# A nanobody, a tryptophan and the edge of a strand

Let us begin with a tryptophan. It sat in a loop of our target, an Asp23/Gls24 family envelope stress response protein from the Terrabacteria group, and offered a broad aromatic face to a nanobody. Every structure and effect you will meet here was computed, and none was measured.

Here is the target, possibly one domain of the full protein: MVIAPRVLEVITGIAAAKVDGVHSLQNKRVADSWSKTSLNKGVYLETDDEGQVTADIYVYLEYGVNVPAVSMDIQRAVKTAVYNYAEVQVAAVNIHVS

And here is the starting nanobody, numbered sequentially rather than by an antibody scheme: QVQLQESGGGLVQAGGSLRLSCAASGRTDGIEKMGWFRQAPGTEREFVAAIEWSSERTYYADSVKGRFTISIDKAKNTVYLQMNSLKPEDTAVYYCAAKLVLEYGITKTYWGQGTQVTVSS

Folding the sequences together gives this model.
């Protein structure tokens, strides 16, 4: 079995999708194709020159949820999952709600 | 570590053409895509064109479709931007970019220093 090169995108997507109030992940609408490299819909992980990792997560939420609260739950779940798997500390988790 | 070196910028009259080149050197394993962005004074850096390294699939901003063509030479780790039918609005510093896939699939974008393109009326 070969480990997929984008395993963190998968782990991040599962963690986000399990949060109470999340309906599903979404494909990012593309204004350009620079960001569209994920094997899993709606999850993008990138590092900068300083080694800080940023996650961008695109979700549909359940109708009527507390958006700030669900977003914070997603941020916590994602940071925890990525750290547990890869010992990578995610500096920012950006939640994009449609 | 990847280094990007742009060349080919300059001054050209409207309607003219220029060809930009960007050579990647250093640790070039894992290049997923390369592309071009541009920035005019007082504006934000904007996407121009990109090419996926493996598939060679191309993408263009609407403002340059039909006038600009992106291509690569994999043997030289070089991306090109052929710019035809240039307009004064195309005046900007053009930046080469390379997106690499790192450990666990986290990506990183590397930037060149930029090359000036000036289109006079």
């Amino acid at each position: 079995m070969v480990i997929a090169p984008r395993v963190l995108e998968v782990i991040t997507g599962i963690a986000a999708a399990k949060v109470d109030g999340v309906h599903s992940l979404q494909n990012k609408r593309v204004a350009d194709s620079w960001s569209k490299t994920s094997l899993n819909k709606g999850v993008y992980l990138e590092t900068d020159d300083e080694g800080q990792v940023t996650a961008d997560i695109y979700v549909y939420l359940e109708y009527g949820v507390n958006v700030p609260a669900v977003s914070m739950d997603i941020q916590r779940a994602v940071k925890t999952a990525v750290y547990n798997y890869a010992e990578v500390q995610v500096a920012a988790v950006n939640i994009h709600v449609s | 570590q990847v280094q990007l070196q742009e060349s080919g910028g300059g001054l050209v009259q409207a309607g003219g053409s220029l060809r930009l080149s960007c050579a990647a050197s250093g640790r070039t394993d894992g290049i997923e895509k390369m592309g071009w962005f541009r920035q005019a004074p007082g504006t934000e850096r904007e996407f121009v064109a990109a090419i996926e390294w493996s598939s060679e699939r191309t993408y263009y901003a609407d403002s340059v479709k039909g006038r600009f063509t992106i291509s690569i030479d994999k043997a030289k780790n070089t991306v090109y931007l052929q710019m035809n039918s240039l307009k004064p609005e195309d005046t900007a510093v053009y930046y080469c970019a390379a997106k690499l896939v790192l450990e666990y699939g986290i990506t990183k974008t590397y930037w060149g220093q930029g090359t000036q393109v000036t289109v006079s009326s």

That tryptophan was the target's Trp34, and the binder surrounded it with Lys33, Phe37, Ala50, Ala97, Lys99 and Thr109. Nearby, the binder's CDR3 loop paired with the target strand carrying Leu45, Glu46 and Thr47, and reached the helix carrying Val7 and Leu8. A script chose the mutations, always in the binder, and each variant was compared with the best design so far, which we will call the template.

## Trp34 and the CDR3 loop

We start with tyrosine in place of Ala97, in CDR3. This variant's predicted affinity for the target was about maintained, so the template stayed. The tyrosine packed on the target's Trp34, as alanine had, but the binder's Ala50 and Tyr59 lost their contacts. The larger ring seems to have traded one bit of packing for another.

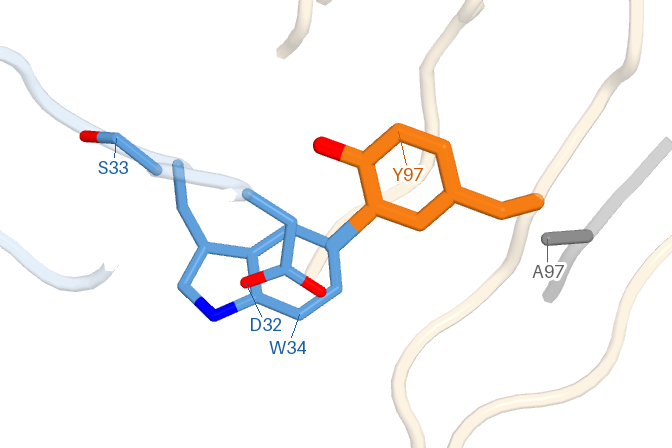
Tyrosine in place of Ala97 near Asp32, Ser33 and Trp34, with the old side chain gray, the new one orange and target residues blue. The close-ups each come from a single predicted structure, whose polar contacts are dashed; the text follows the consensus of the predictions, so the two can differ.

With glycine in place of Tyr104 and serine in place of Ile106, predicted binding fell. Both CDR3 residues had covered hydrophobic target surface: the tyrosine at Val7 and Leu8, the isoleucine at Leu8, Leu45, Val53 and Val88. The variant had no reliable placement, plausibly because such small replacements left that surface bare.

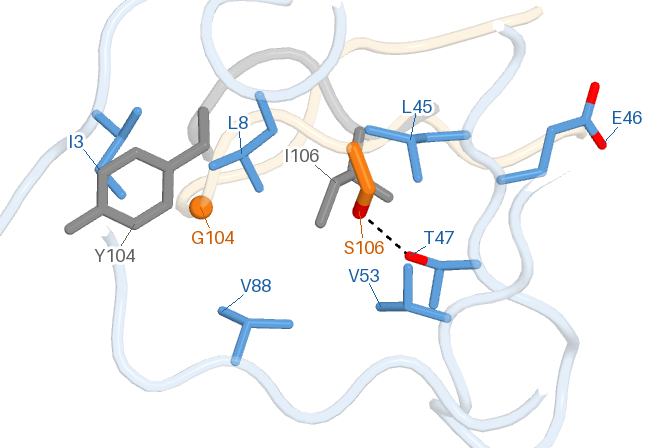
Glycine at 104 and serine at 106, with the target's Ile3, Leu8, Leu45 and Val53.

With leucine in place of Val101 and glutamate in place of Lys108, the binder was expected to bind less tightly, and its position became uncertain. Val101 had only grazed the target's Arg6, while Lys108 had formed a salt bridge with its Asp49. Facing that acid with another acid is the likelier culprit, though the mutations came together.

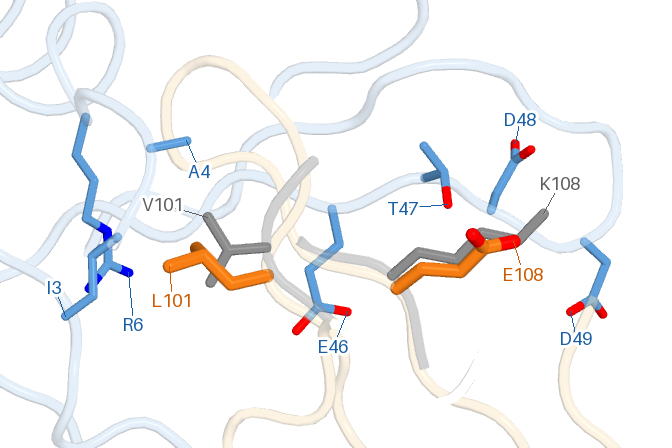
Leucine at 101 and glutamate at 108, with the target's Arg6, Thr47 and Asp49.

Proline in place of Gly105, with valine in place of Thr109, gave what was predicted to be a far poorer binder than the template. No convincing complex emerged. Gly105 had lain lightly against the target's Arg6, Glu9 and Leu45, and proline may have forced an unsuitable turn there. Valine also removed the hydroxyl of Thr109, which had hydrogen-bonded to the target's Trp34 and Glu46.

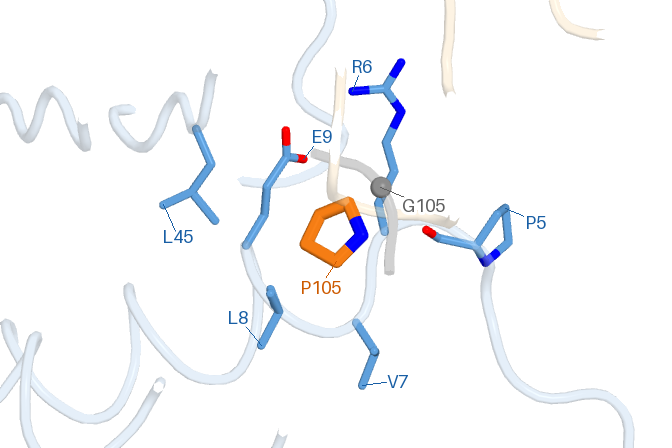
Proline at 105, laid onto the template's pose, beside the target's Arg6, Glu9 and Leu45.

Now take leucine in place of Gly105, alone. This variant's computed affinity decreased, and it could not be placed with confidence. Why should a residue with so little contact matter? Glycine may have fitted a tight gap, or allowed a backbone shape that other residues resist.

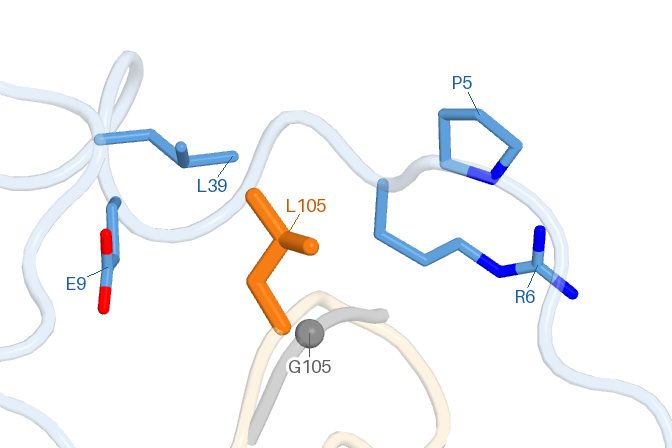
Leucine at 105, with the target's Pro5, Arg6, Glu9 and Leu39.

With serine in place of Gly35 and phenylalanine in place of Gly105, predicted binding fell steeply, again without a dependable pose. Gly35, in CDR1, had just brushed the target's Trp34. Either mutation could have caused crowding, but a ring at 105 would fit the idea that this position had no room to spare.

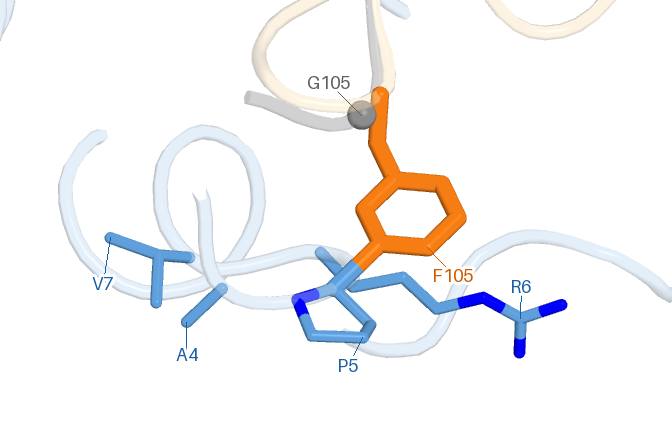
Phenylalanine at 105, with the target's Ala4, Pro5, Arg6 and Val7.

## From CDR2 to the target's strand

With serine in place of Arg57, in CDR2, the binder was expected to bind about as tightly, and the template was kept. Neither side chain made a lasting contact with the target, which probably explains why losing the charge mattered so little.

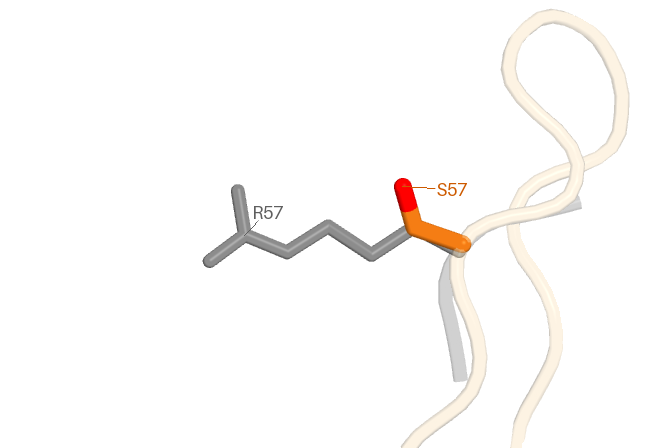
Serine at 57, with no target residue close enough to be drawn.

Tyrosine in place of Lys99, with tryptophan in place of Thr107, gave a predicted poorer binder than the template. Lys99 had packed on the target's Trp34 and hydrogen-bonded to its backbone, while Thr107 had paired, backbone to backbone, with its Leu45 and Thr47. The two rings together may have been too bulky, but with no trustworthy pose we cannot say.

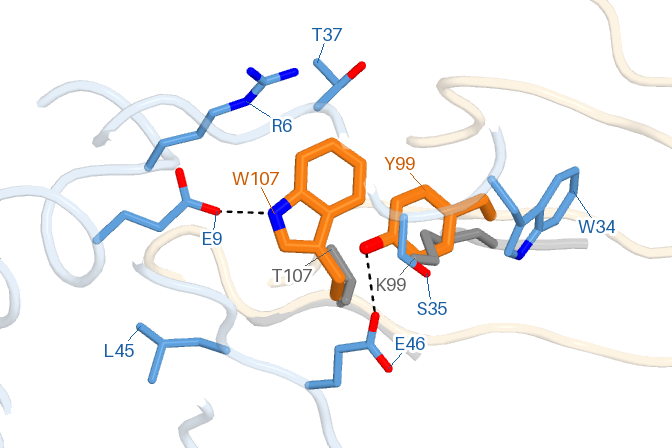
Tyrosine at 99 and tryptophan at 107, with the target's Trp34, Leu45 and Glu46.

Next came lysine in place of Thr107 and asparagine in place of Lys108. The variant's predicted affinity decreased, and its placement was unclear. Asparagine could not keep the salt bridge to the target's Asp49, and moving the positive charge one position back apparently did not compensate.

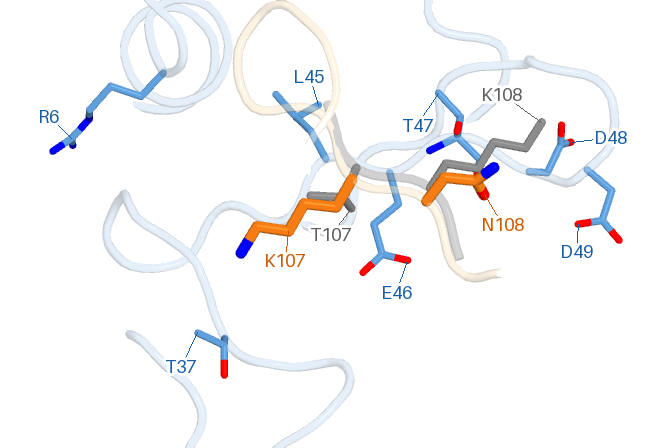
Lysine at 107 and asparagine at 108, with the target's Glu46, Thr47 and Asp49.

With phenylalanine in place of Thr107, predicted binding rose, and this variant became the template. One hydrogen bond to the target's Leu45 went, but the backbone pairing with Leu45 and Thr47 survived, and the ring packed on the target's Arg6, Tyr44 and Glu46. The binder's Lys99 also gained a hydrogen bond to Tyr44. Notice the likely lesson: strand pairing uses the main chain, leaving the side chain free to cover more surface.

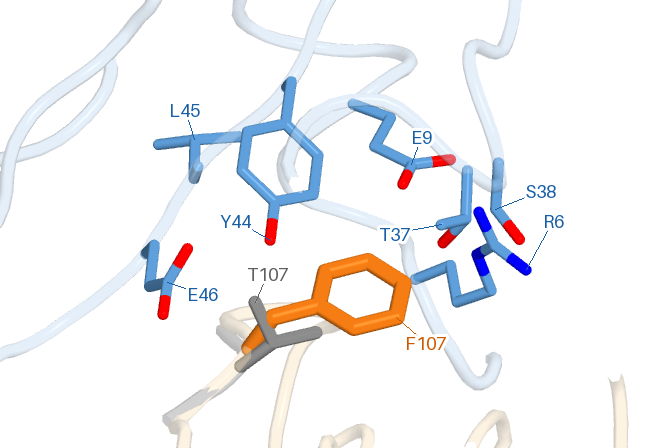
Phenylalanine at 107, with the target's Arg6, Tyr44, Leu45 and Glu46.

With phenylalanine in place of Ile106, the binder was expected to bind much less tightly. Isoleucine had nestled among the target's Leu8, Leu45, Thr47 and Val88, whereas the variant found no clear seat. Both side chains are hydrophobic, so the trouble was presumably size or shape.

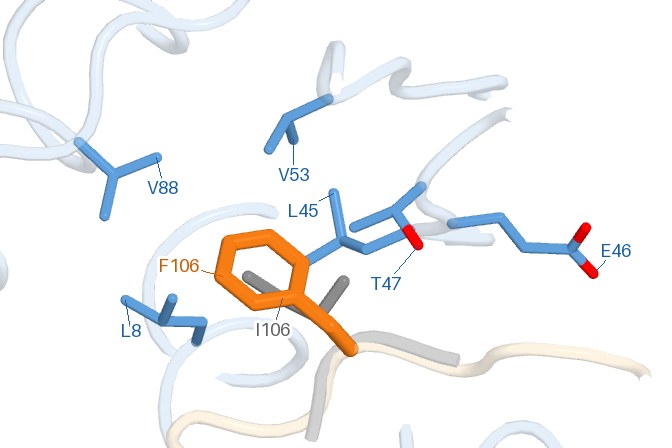
Phenylalanine at 106, with the target's Leu8, Leu45, Val53 and Val88.

Leucine in place of Met34, with valine in place of Ile106, gave a likely poorer binder than the template, by prediction. The binder's residue 34 only skimmed the target's Trp34 either way. Valine still lay along the target strand but no longer reached Leu8 or Val88, suggesting that one carbon fewer left the pocket underfilled.

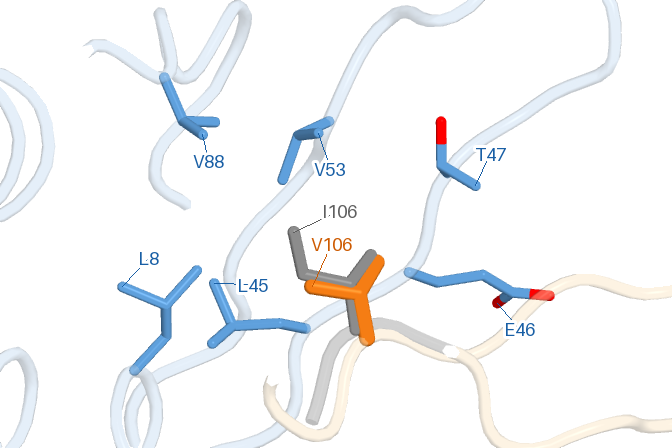
Valine at 106, with the target's Leu8, Leu45, Thr47 and Val88.

Then we had aspartate in place of Glu32 and glutamate in place of Phe107. This variant's computed affinity decreased. In CDR1, residue 32 exchanged a hydrogen bond to the target's Ser38 for a salt bridge to Arg6. Glu107 kept the strand pairing and bridged to the target's Lys36, but gave up the ring's packing and sat near the like-charged Glu46. Those costs seem to have outweighed the new salt bridges.

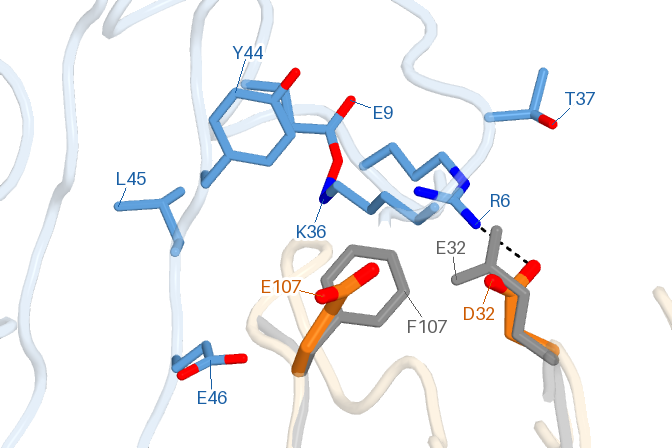
Aspartate at 32 and glutamate at 107, with the target's Arg6, Lys36, Tyr44 and Glu46.

With threonine in place of Phe107 and glutamate in place of Lys108, predicted binding fell sharply, and no credible pose remained. The first mutation undid the earlier gain, removing the ring from the target's Tyr44. The second reversed the charge facing its Asp49, probably adding repulsion to the lost packing.

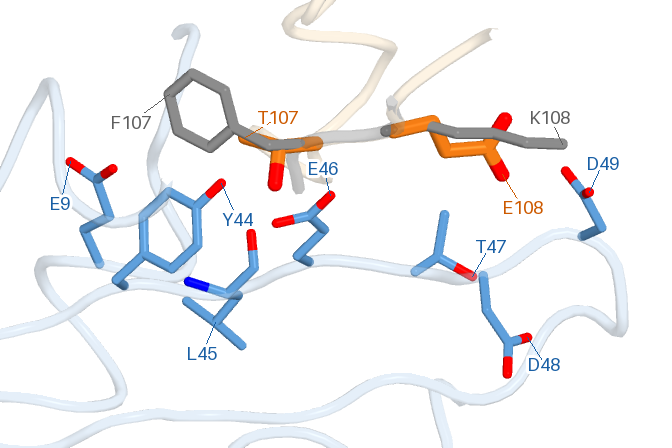
Threonine at 107 and glutamate at 108, laid onto the template's pose, with the target's Tyr44, Thr47 and Asp49.

## The Trp34 loop and its neighbours

With isoleucine in place of Met34 and valine in place of Lys99, the binder was expected to bind about as tightly, so the template stood. Residue 34 remained marginal. Valine still packed on the target's Trp34 but lost lysine's hydrogen bonds to that residue's backbone and to Tyr44, and the binder's Lys33 and Thr109 also shed hydrogen bonds. Perhaps packing mattered more here than these polar contacts.

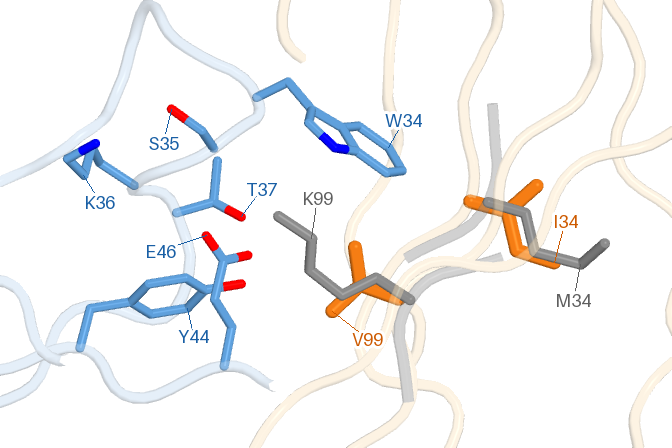
Isoleucine at 34 and valine at 99, with the target's Trp34, Thr37 and Tyr44.

Leucine in place of both Lys33 and Val101 gave a predicted better binder than the template, and was carried forward. Leu33 dropped a hydrogen bond to the backbone of the target's Ser33 but kept the packing on Trp34 and Thr37, with no charge to bury. Leu101 packed on the target's Arg6, which valine had only grazed, while the binder's Phe107 lost some contacts. We cannot divide the credit, but this result casts further suspicion on Glu108 in the earlier Leu101 variant.

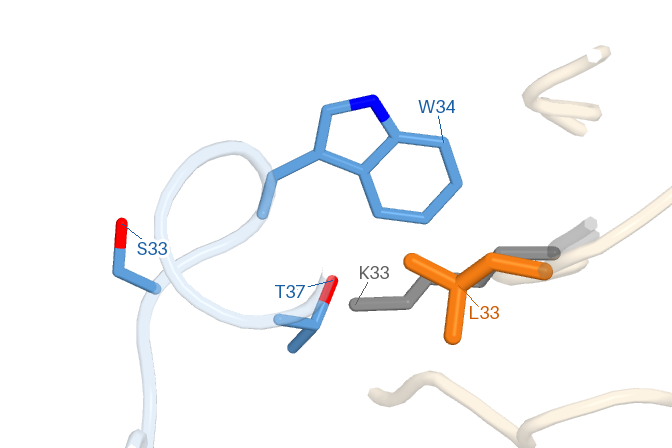
Leucine at 33, with the target's Ser33, Trp34 and Thr37.

Consider tyrosine in place of Ala50, with valine in place of Thr109. This variant's predicted affinity increased, and it became the template. In CDR2, alanine had touched only the target's Trp34. Tyrosine packed on Ser33, Trp34 and Thr37, and hydrogen-bonded to Thr37 and the backbone of Ala31 and Ser33. Val109 lost threonine's hydrogen bonds and hardly met the target, so tyrosine is the likelier source of the gain, although it was never tested alone.

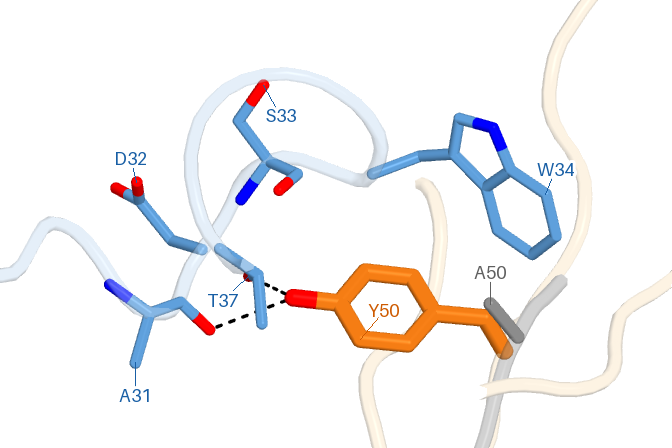
Tyrosine at 50, with the target's Ala31, Ser33, Trp34 and Thr37.

With serine in place of Ile106 and glutamate in place of Phe107, predicted binding fell a long way. Isoleucine had packed on the target's Leu8 and strand, and phenylalanine on its Ser38 and Tyr44. The complex could no longer be modelled reliably, presumably because polar side chains had replaced both hydrophobic anchors.

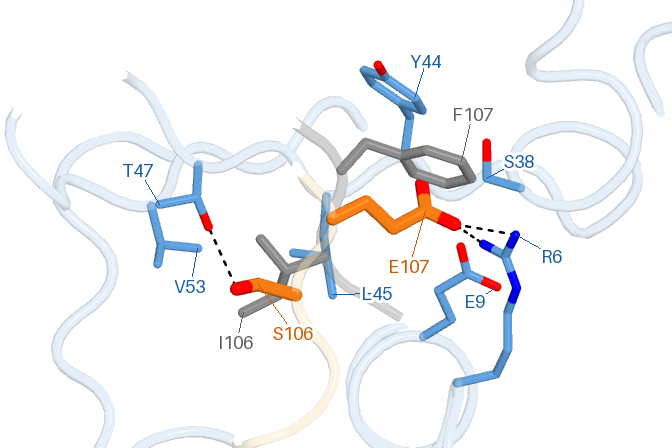
Serine at 106 and glutamate at 107, with the target's Ser38, Tyr44, Leu45 and Val53.

## What the site asked for

The best design carried Leu33, Tyr50, Leu101, Phe107 and Val109. It was predicted to bind far better than the starting nanobody, with a confidently modelled interface.

Here is its sequence: QVQLQESGGGLVQAGGSLRLSCAASGRTDGIELMGWFRQAPGTEREFVAYIEWSSERTYYADSVKGRFTISIDKAKNTVYLQMNSLKPEDTAVYYCAAKLLLEYGIFKVYWGQGTQVTVSS

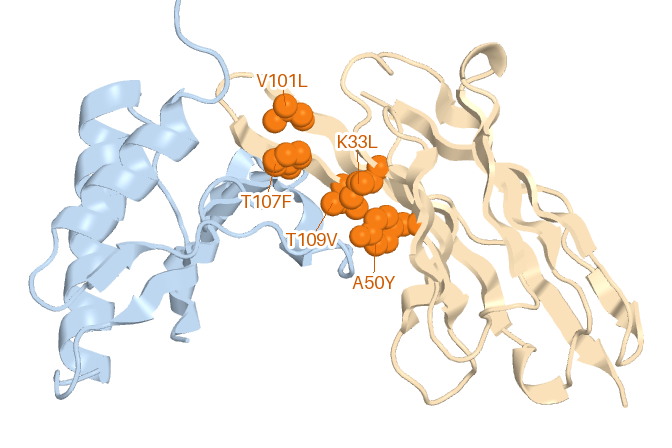
The final complex, target pale blue and binder pale orange, with side chains that differ from the start as orange spheres.

So what should you take away? Around the target's Trp34, the predictions favored close packing, supplied by the binder's Leu33, Phe37, Tyr50, Ala97 and Lys99, with Tyr50 also hydrogen-bonding to the loop. The hydrogen bonds from positions 99 and 109 looked dispensable.

Along the target's strand, they favored a paired CDR3 backbone with glycine at 105, isoleucine at 106 and phenylalanine at 107. They also favored lysine at 108, facing the target's Asp49, and Tyr104 and Leu101 packed against its Arg6 to Leu8 stretch, although those three positions were only ever changed alongside others.

The predictions argued against replacing Gly105, against a ring or a smaller side chain at 106, and against acids at 107 or 108, next to the target's own Glu46 and Asp49.